Reshaping a minibinder against a Trichuris phosphohistidine phosphatase

We start with a 94-residue helical minibinder set against the 14 kDa phosphohistidine phosphatase from Trichuris. Every structure and binding outcome here is computed by a prediction model, not measured.

The target: MNKCSLLFSETAMDSVPNVVIDEGTFKYVIVEITDGKSKKSIVRGFRACEYHDDILEEIKPDLLEKKLSFKCTGGGRIYHDSLQKKIEVYGYSQAYGKADHELAVKKLSECFPGYSVSVRQGDHY

The starting binder: DKESKKELEKRKKILEKMKKILEKLLKQASNVPPFAEDNIDDMDENNLMSAIKKFIKKAESMLSSGKKVSKKNVKRILRIIENQLKIVEKRLSQ

This is the structural model for those sequences.
Amino acid sequence: MNKCSLLFSETAMDSVPNVVIDEGTFKYVIVEITDGKSKKSIVRGFRACEYHDDILEEIKPDLLEKKLSFKCTGGGRIYHDSLQKKIEVYGYSQAYGKADHELAVKKLSECFPGYSVSVRQGDHY
Amino acid sequence: DKESKKELEKRKKILEKMKKILEKLLKQASNVPPFAEDNIDDMDENNLMSAIKKFIKKAESMLSSGKKVSKKNVKRILRIIENQLKIVEKRLSQ
Repeated sequence: MNKCSLLFSETAMDSVPNVVIDEGTFKYVIVEITDGKSKKSIVRGFRACEYHDDILEEIKPDLLEKKLSFKCTGGGRIYHDSLQKKIEVYGYSQAYGKADHELAVKKLSECFPGYSVSVRQGDHY
Repeated sequence: DKESKKELEKRKKILEKMKKILEKLLKQASNVPPFAEDNIDDMDENNLMSAIKKFIKKAESMLSSGKKVSKKNVKRILRIIENQLKIVEKRLSQ
């Protein structure tokens, strides 16, 4: 009699949300995470984080527990107004470089349907 | 217009000197909450070097007056200098 094992499991990668952000204005990072087989980019930004490096320190314990490797690919700022359903991304990180803001817009739009999500133009740092 | 090799080497030397000073400060720093400082994390490049110099002067003044300097403040600035050195070294190799 042949043994047939069917394993249906949520991977550690699947359990990490694509986007976790606060309300208001805050610094954000794009982080590429990998389990050795696949990779994805995630967006993280928190009001309590004064520096982009603080964001990495906040998310590191969960990623390490899940045995995921990670690399910050850049940073910036997010303006998030849930009353106006508006998100803007802009700026850069002196520690990690400028984020791919268009990638951030794509991911934010998928997570916030009906929002106006854009890269802020002009002289805003 | 690309920064010249001479200008890049000068910037590298300044950054290496600052890194050395900050590594010394880190050894003298304490595990205390960060103190208030000008946030340079997304400051324009034109102002970055002077802002780092201002931070170093403040940290040295705090230590000389018997105040504690947070390791978190120093590590944040070191991360910025390390990235700036990577940028300069990449440009020098081109």

The binder lays a loop across the target's Lys27, Tyr51, His52, Arg77 and Tyr92. Its third helix faces the target's acidic Glu50, Asp53 and Asp54, and the loop running from Gln94 to Tyr96. Each trial edits the best binder so far, which we call the template.

We begin with N39Q/I80T/N83K. The binder's Asn39 hydrogen-bonds to the target's Lys27 and Glu50 backbone and rests on Tyr51, while its Ile80 and Asn83 both meet Gln94 and Ala95. Should these edits be made, predicted recognition of the target deteriorates sharply. The model finds no reliable placement, and with loop and helix altered together, we cannot assign blame.

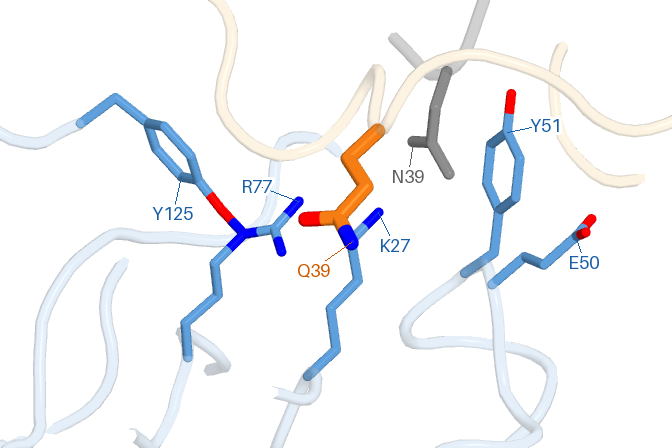
N39Q near the target's Lys27, Glu50 and Tyr51, overlaid on the earlier pose, with the old side chain gray, the new one orange and target residues blue. In every panel, a dashed line is a polar contact in that particular model; the description keeps to bonds found in a majority of the models.

Next is E45N, on the second helix, where the binder's Glu45 only grazes the target's Gln94. The effect on the binder's modelled hold: tighter. Asn45 now hydrogen-bonds to Gln94, so the shorter, neutral amide seems a better partner for that glutamine. This becomes the template.

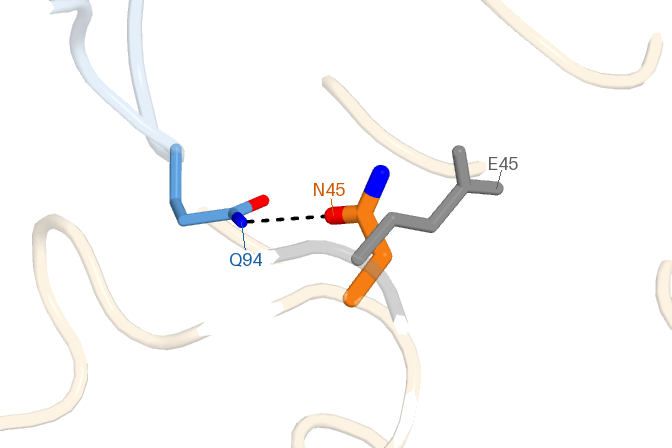
E45N beside the target's Gln94.

Now take I40L/D44L/R79Y. The binder's Ile40 backbone bonds to the target's Tyr51, its Asp44 brushes Tyr92, and its Arg79, in this template, lightly touches Asp53, Ala95 and Tyr96. Per the model, the set probably lowers affinity a great deal. No dependable pose emerges, and the modest original contacts do not explain why.

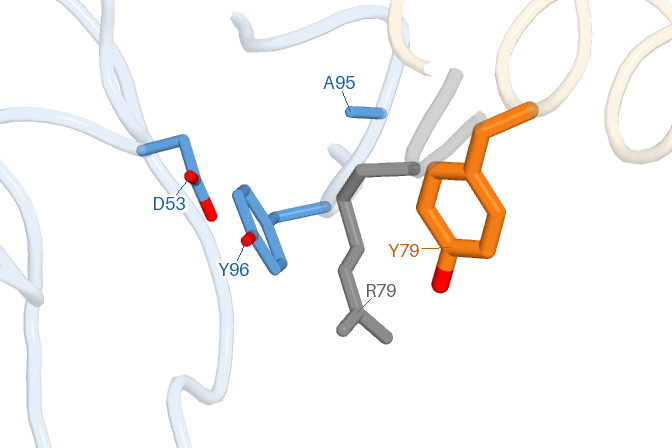
R79Y with the target's Asp53, Ala95 and Tyr96.

In E37Y/N39Y/I40T/Q84S, the binder's Glu37, Asn39 and Ile40 all border the target's Tyr51, Asn39 also bonds to Lys27, and Gln84 bonds to Gln94. With these edits, recognition is expected to fall steeply. The complex is too uncertain to read; added bulk in the loop or a shortened reach at 84 could each contribute.

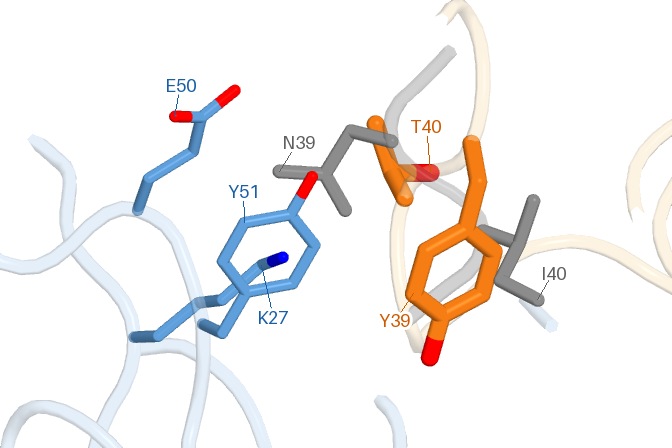
N39Y and I40T near the target's Lys27, Glu50 and Tyr51.

The edit I80S concerns a third-helix isoleucine that lies against the target's Gln94 and Ala95. The predicted hold: far looser. This edit alone leaves the model unable to place the binder with confidence. Serine is small and polar, and presumably cannot supply the nonpolar surface that isoleucine presses against this target loop.

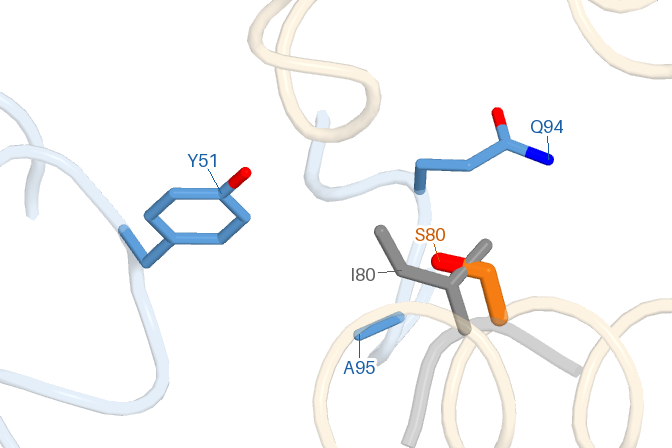
I80S among the target's Tyr51, Gln94 and Ala95.

Back in the binder's loop, we try D42E. Asp42 forms a salt bridge with the target's Arg77 and a backbone hydrogen bond to Tyr92. The model suggests that this edit boosts affinity. Glu42 keeps both links and also nestles against Lys27 and Arg77, so the extra methylene likely adds contact while preserving the charge. Nearby packing shifts a little, and we carry Glu42 forward.

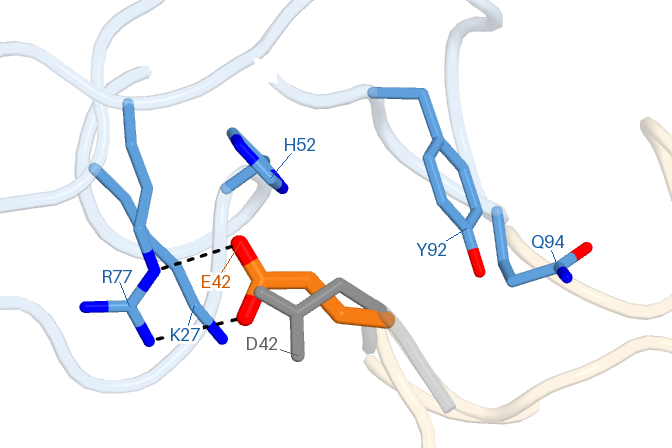
D42E with the target's Lys27, His52, Arg77 and Tyr92.

Then comes N39D/I40L/D44P. The binder's Asn39 bonds to the target's Lys27 and Glu50 backbone, its Ile40 backbone bonds to Tyr51, and its Asp44 skims Tyr92 and Gln94. Should we make these edits, predicted recognition improves. Asp39 trades its hydrogen bonds for a salt bridge to Lys27, Leu40 keeps the backbone bond, and the binder's Asp41 gains a bond to the target's Ser93. Charge pairing may help, as may proline stiffening the loop, but neither is isolated. All three edits join the template.

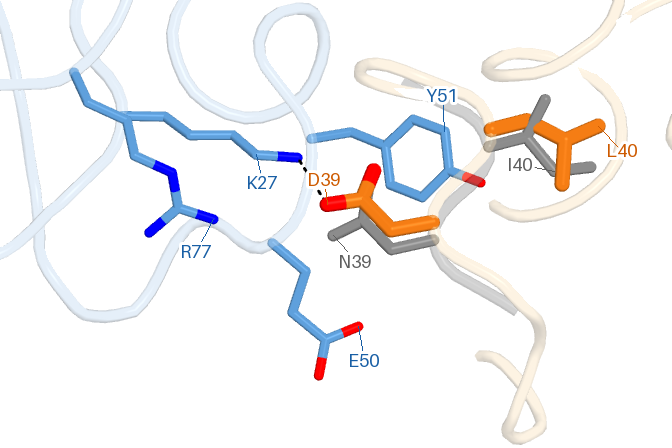
N39D and I40L near the target's Lys27, Glu50, Tyr51 and Arg77.

With N31D, we alter a binder loop residue that has no lasting contact with the target. The computed hold: about as tight as before. Asp31 makes no steady contact either, which likely explains the indifference. The template keeps Asn31.

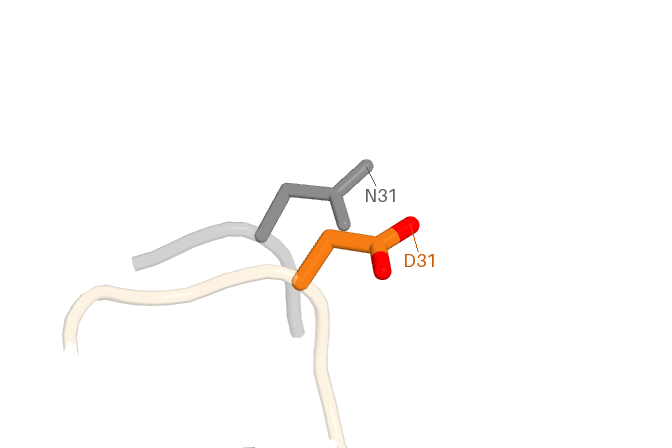
N31D, with no target residue close enough to draw.

Consider D41L/R76M/I80Y. The binder's Asp41 pairs with the target's Lys27, packs against Tyr51 and His52, and hydrogen-bonds to His52, Ser93 and Gln94. Its Arg76 forms salt bridges to Glu50 and Asp54 and leans on Tyr51, while Ile80 covers Gln94 and Ala95. Per the model, affinity probably drops heavily. There is no trustworthy pose, plausibly because leucine and methionine cannot replace those charged links, though the bulky tyrosine may also interfere.

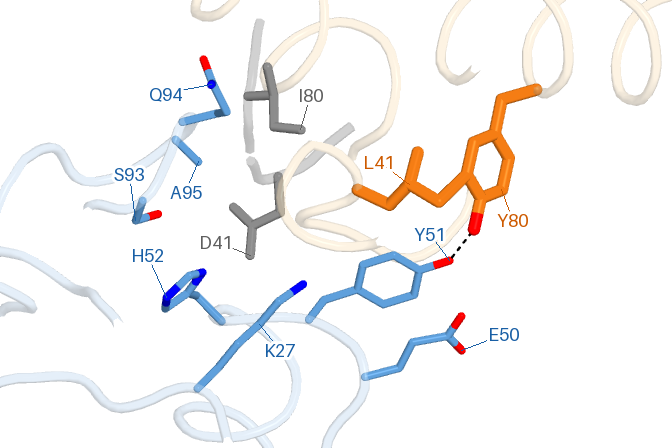
D41L and I80Y with the target's Lys27, Tyr51, His52, Ser93, Gln94 and Ala95.

Our next trial is E42L/M43W/R76W. The binder's Glu42 pairs with the target's Arg77, its Met43 backbone bonds to Tyr92 and Gln94, and its Arg76 pairs with Glu50 and Asp54. Given these edits, predicted recognition deteriorates badly. The model settles on no clear arrangement. Large hydrophobic groups are probably poor substitutes on so charged a surface.

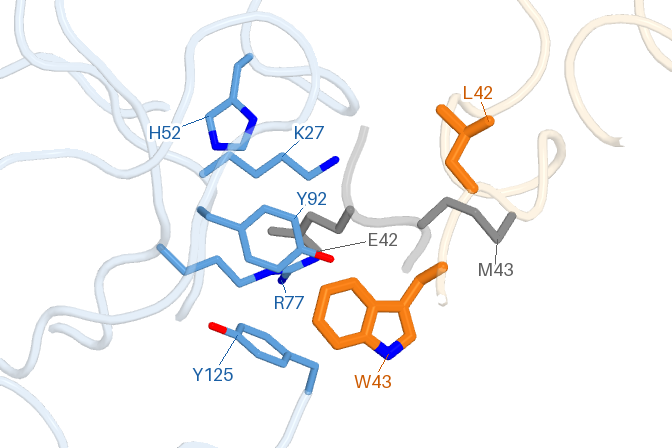
E42L and M43W overlaid on the earlier pose, near the target's Lys27, Arg77 and Tyr92.

In E37W/R76Y/I80R, the binder's Glu37 and Arg76 both rest on the target's Tyr51, Arg76 also holds the acidic pair, and Ile80 meets Gln94 and Ala95. The expected hold: much looser. Again the placement is unreliable. Removing the charge at 76 and introducing one at 80 are both plausible causes.

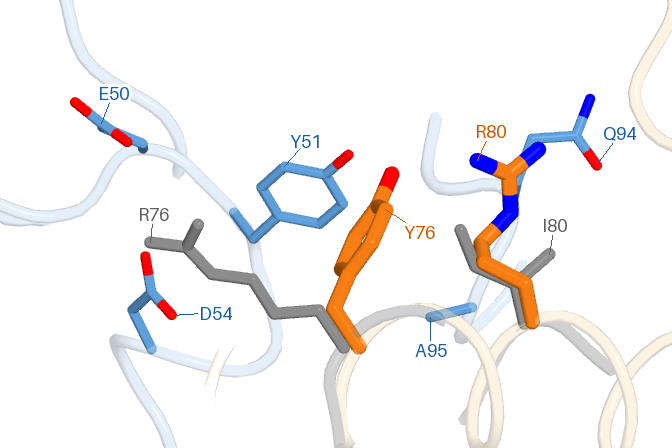
R76Y and I80R overlaid on the earlier pose, with the target's Glu50, Tyr51, Asp54, Gln94 and Ala95.

We turn to L40V/E42M/L48M. The binder's Leu40 backbone bonds to the target's Tyr51, its Glu42 pairs with Arg77, and its Leu48 lies on Gln94. The model indicates a large fall in affinity. Met48 preserves its contact, and Met42 packs against Lys27, His52 and Arg77, but without a salt bridge. The backbone bonds from binder positions 38 and 40 to Tyr51 vanish, as does Asp41's bridge to Lys27. Nonpolar packing apparently cannot make up for these losses.

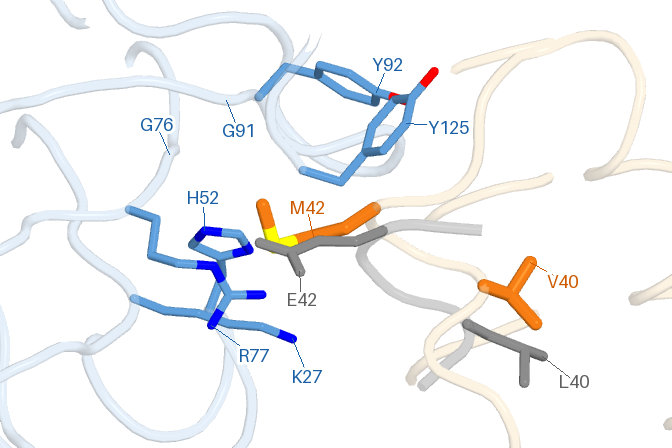
E42M and L40V, with target residues including Lys27, His52, Arg77 and Tyr92.

Now E37Q/E42S/K72L. The binder's Glu37 rests on the target's Tyr51, its Glu42 pairs with Arg77, and its Lys72 touches Asp54. Should these edits be made, predicted recognition continues essentially unaltered. Gln37 stays on Tyr51, Leu72 loses contact, and Ser42 hydrogen-bonds to Arg77. The binder's Asp41 loses its Lys27 bridge but gains a bond to the Gln94 backbone. A polar link to Arg77 may therefore be enough, even without charge. The template stands.

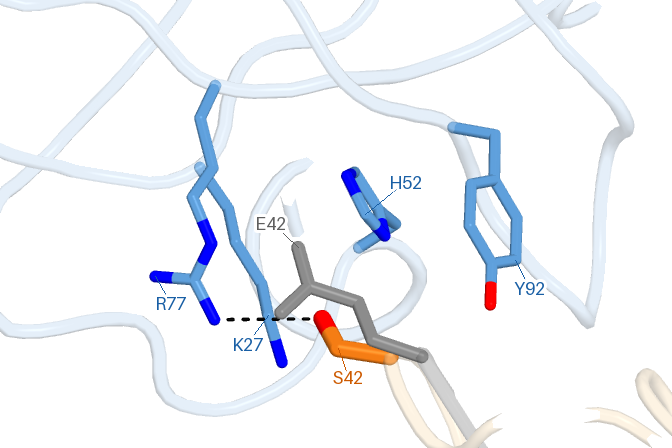
E42S with the target's Lys27, His52, Arg77 and Tyr92.

Take D38L/E42M/R76Q. The binder's Asp38 backbone bonds to the target's Tyr51, while Glu42 and Arg76 make their familiar salt bridges. The modelled hold: far looser. Met42 packs without a polar link to Arg77, Gln76 touches only Tyr51, and binder positions 38 and 40 both lose their backbone bonds to that tyrosine. The combined loss of polar contacts is the likely cause.

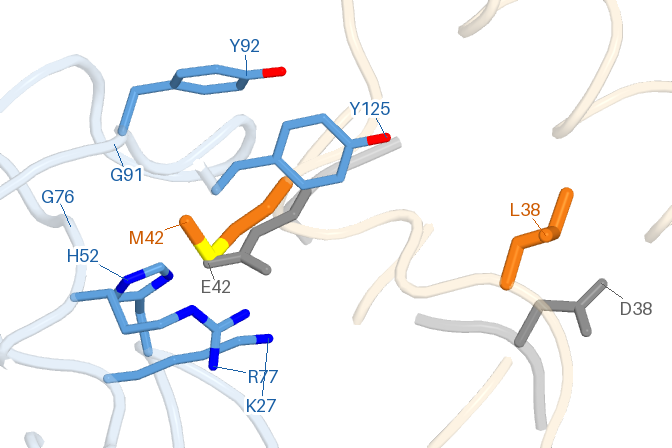
E42M and D38L, with target residues including Lys27, His52, Arg77 and Tyr92.

The set D38L/D39Y/L40K rewrites consecutive residues of the binder's loop. Asp38 and Leu40 bond through their backbones to the target's Tyr51, and Asp39 pairs with Lys27. Per the model, it probably lowers affinity severely. No convincing pose appears. Stripping two acids and adding a lysine may suit the neighborhood of the target's Lys27 poorly.

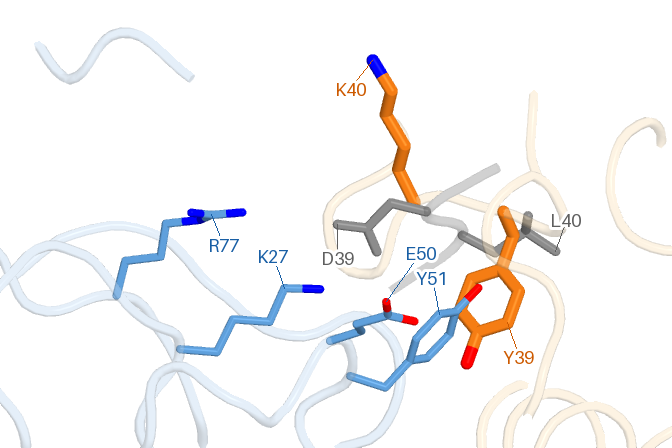
D39Y and L40K overlaid on the earlier pose, near the target's Lys27, Glu50, Tyr51 and Arg77.

Here is R76F, at the binder arginine that bridges to the target's Glu50 and Asp54 and leans on Tyr51. With this edit, recognition is predicted to deteriorate greatly. Phe76 packs against Tyr51 and Ala95, but the salt bridges are gone. The binder's loop also loses its backbone bonds to Tyr51 and the Asp41 bridge to Lys27. Arginine thus seems both to satisfy the acidic patch and to help seat the loop, consistent with every earlier replacement here.

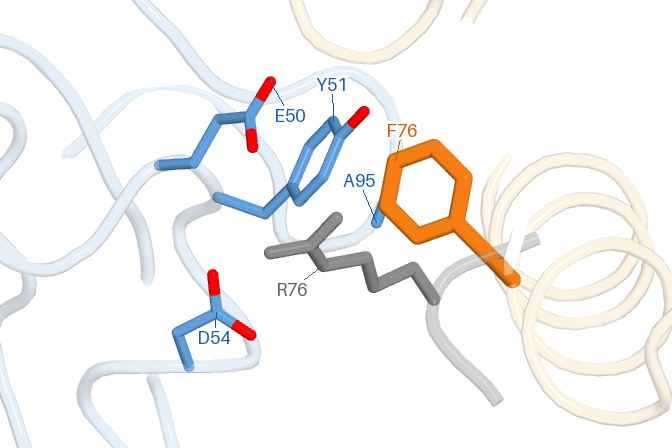
R76F with the target's Glu50, Tyr51, Asp54 and Ala95.

With I80Q, we revisit the binder isoleucine lying on the target's Gln94 and Ala95. The predicted hold: much looser. The model cannot place this variant reliably. Glutamine is larger than serine yet fares poorly too, suggesting that the site needs isoleucine's nonpolar, branched shape and not simply more bulk.

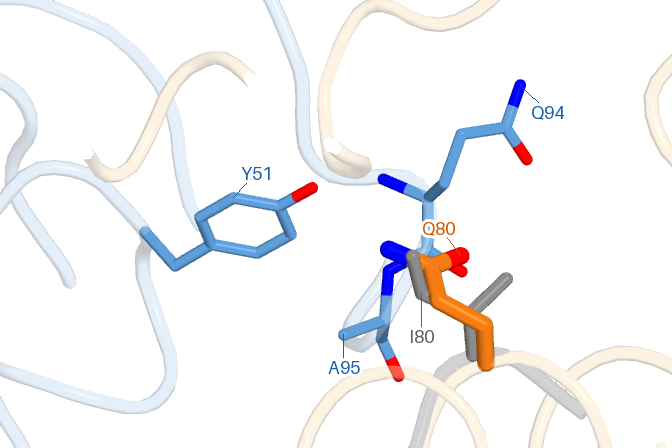
I80Q overlaid on the earlier pose, among the target's Tyr51, Gln94 and Ala95.

Next we try M18Q/E37N/S64A/R79I. The binder's Met18 and Ser64 have no steady target contact, and its Glu37 rests on the target's Tyr51. Arg79 now pairs with Asp53, packs against Ala95 and Tyr96, and hydrogen-bonds to Tyr96. Per the model, these edits probably boost affinity. Ile79 gives up the polar links but packs against Asp53, Ala95 and Tyr96, while the other new residues make no lasting contact. A compact hydrophobe may suit this spot, though the other edits could help indirectly. All four are kept.

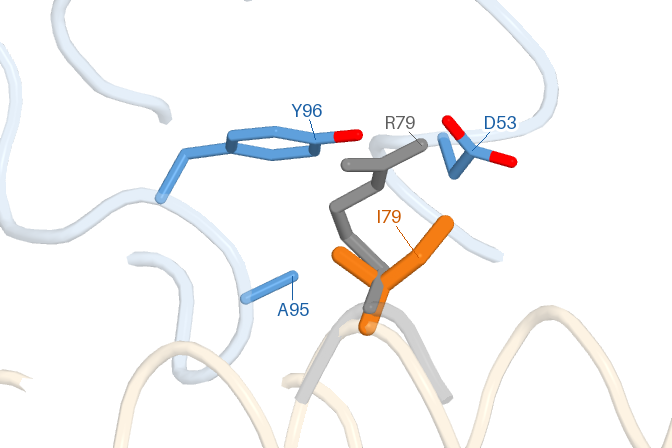
R79I with the target's Asp53, Ala95 and Tyr96.

That variant is the best overall, predicted to bind far better than the start, with a confidently modelled interface. It carries M18Q/E37N/N39D/I40L/D42E/D44P/E45N/S64A/R79I.

The final binder: DKESKKELEKRKKILEKQKKILEKLLKQASNVPPFANDDLDEMPNNNLMSAIKKFIKKAESMLASGKKVSKKNVKRILIIIENQLKIVEKRLSQ

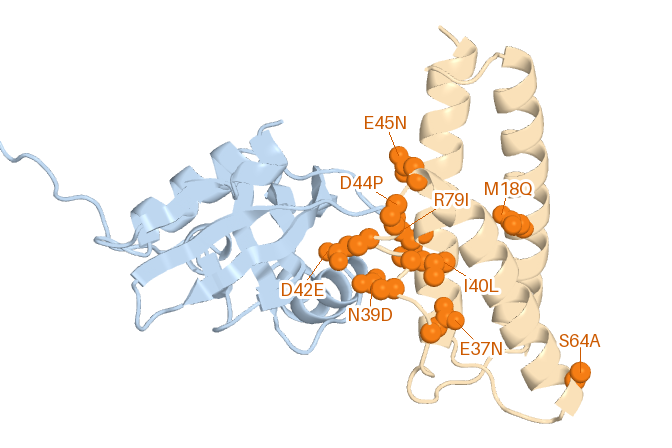
The whole final complex, with the target pale blue, the binder pale orange and side chains that differ from the start as orange spheres.

So what does this target want? The predictions favor an acidic binder loop, with Asp39 and Asp41 facing the target's Lys27 and Glu42 reaching Arg77, although serine at 42 is tolerated in one combination. They favor a loop shape that keeps backbone bonds from positions 38 and 40 to Tyr51, and from 41 through 43 to Tyr92 or Gln94. Around the target's Gln94, they favor the binder's Asn45 amide, alongside the retained Leu48, Asn83 and Gln84.

On the binder's third helix, the clearest predicted preferences are Arg76, for the target's Glu50 and Asp54, and Ile80, for Gln94 and Ala95. Isoleucine also fits at 79, though it arrives with other edits. The predictions argue against removing the charge at 76, putting polar residues at 80, and, less certainly, replacing the loop's acids with bulky hydrophobic side chains.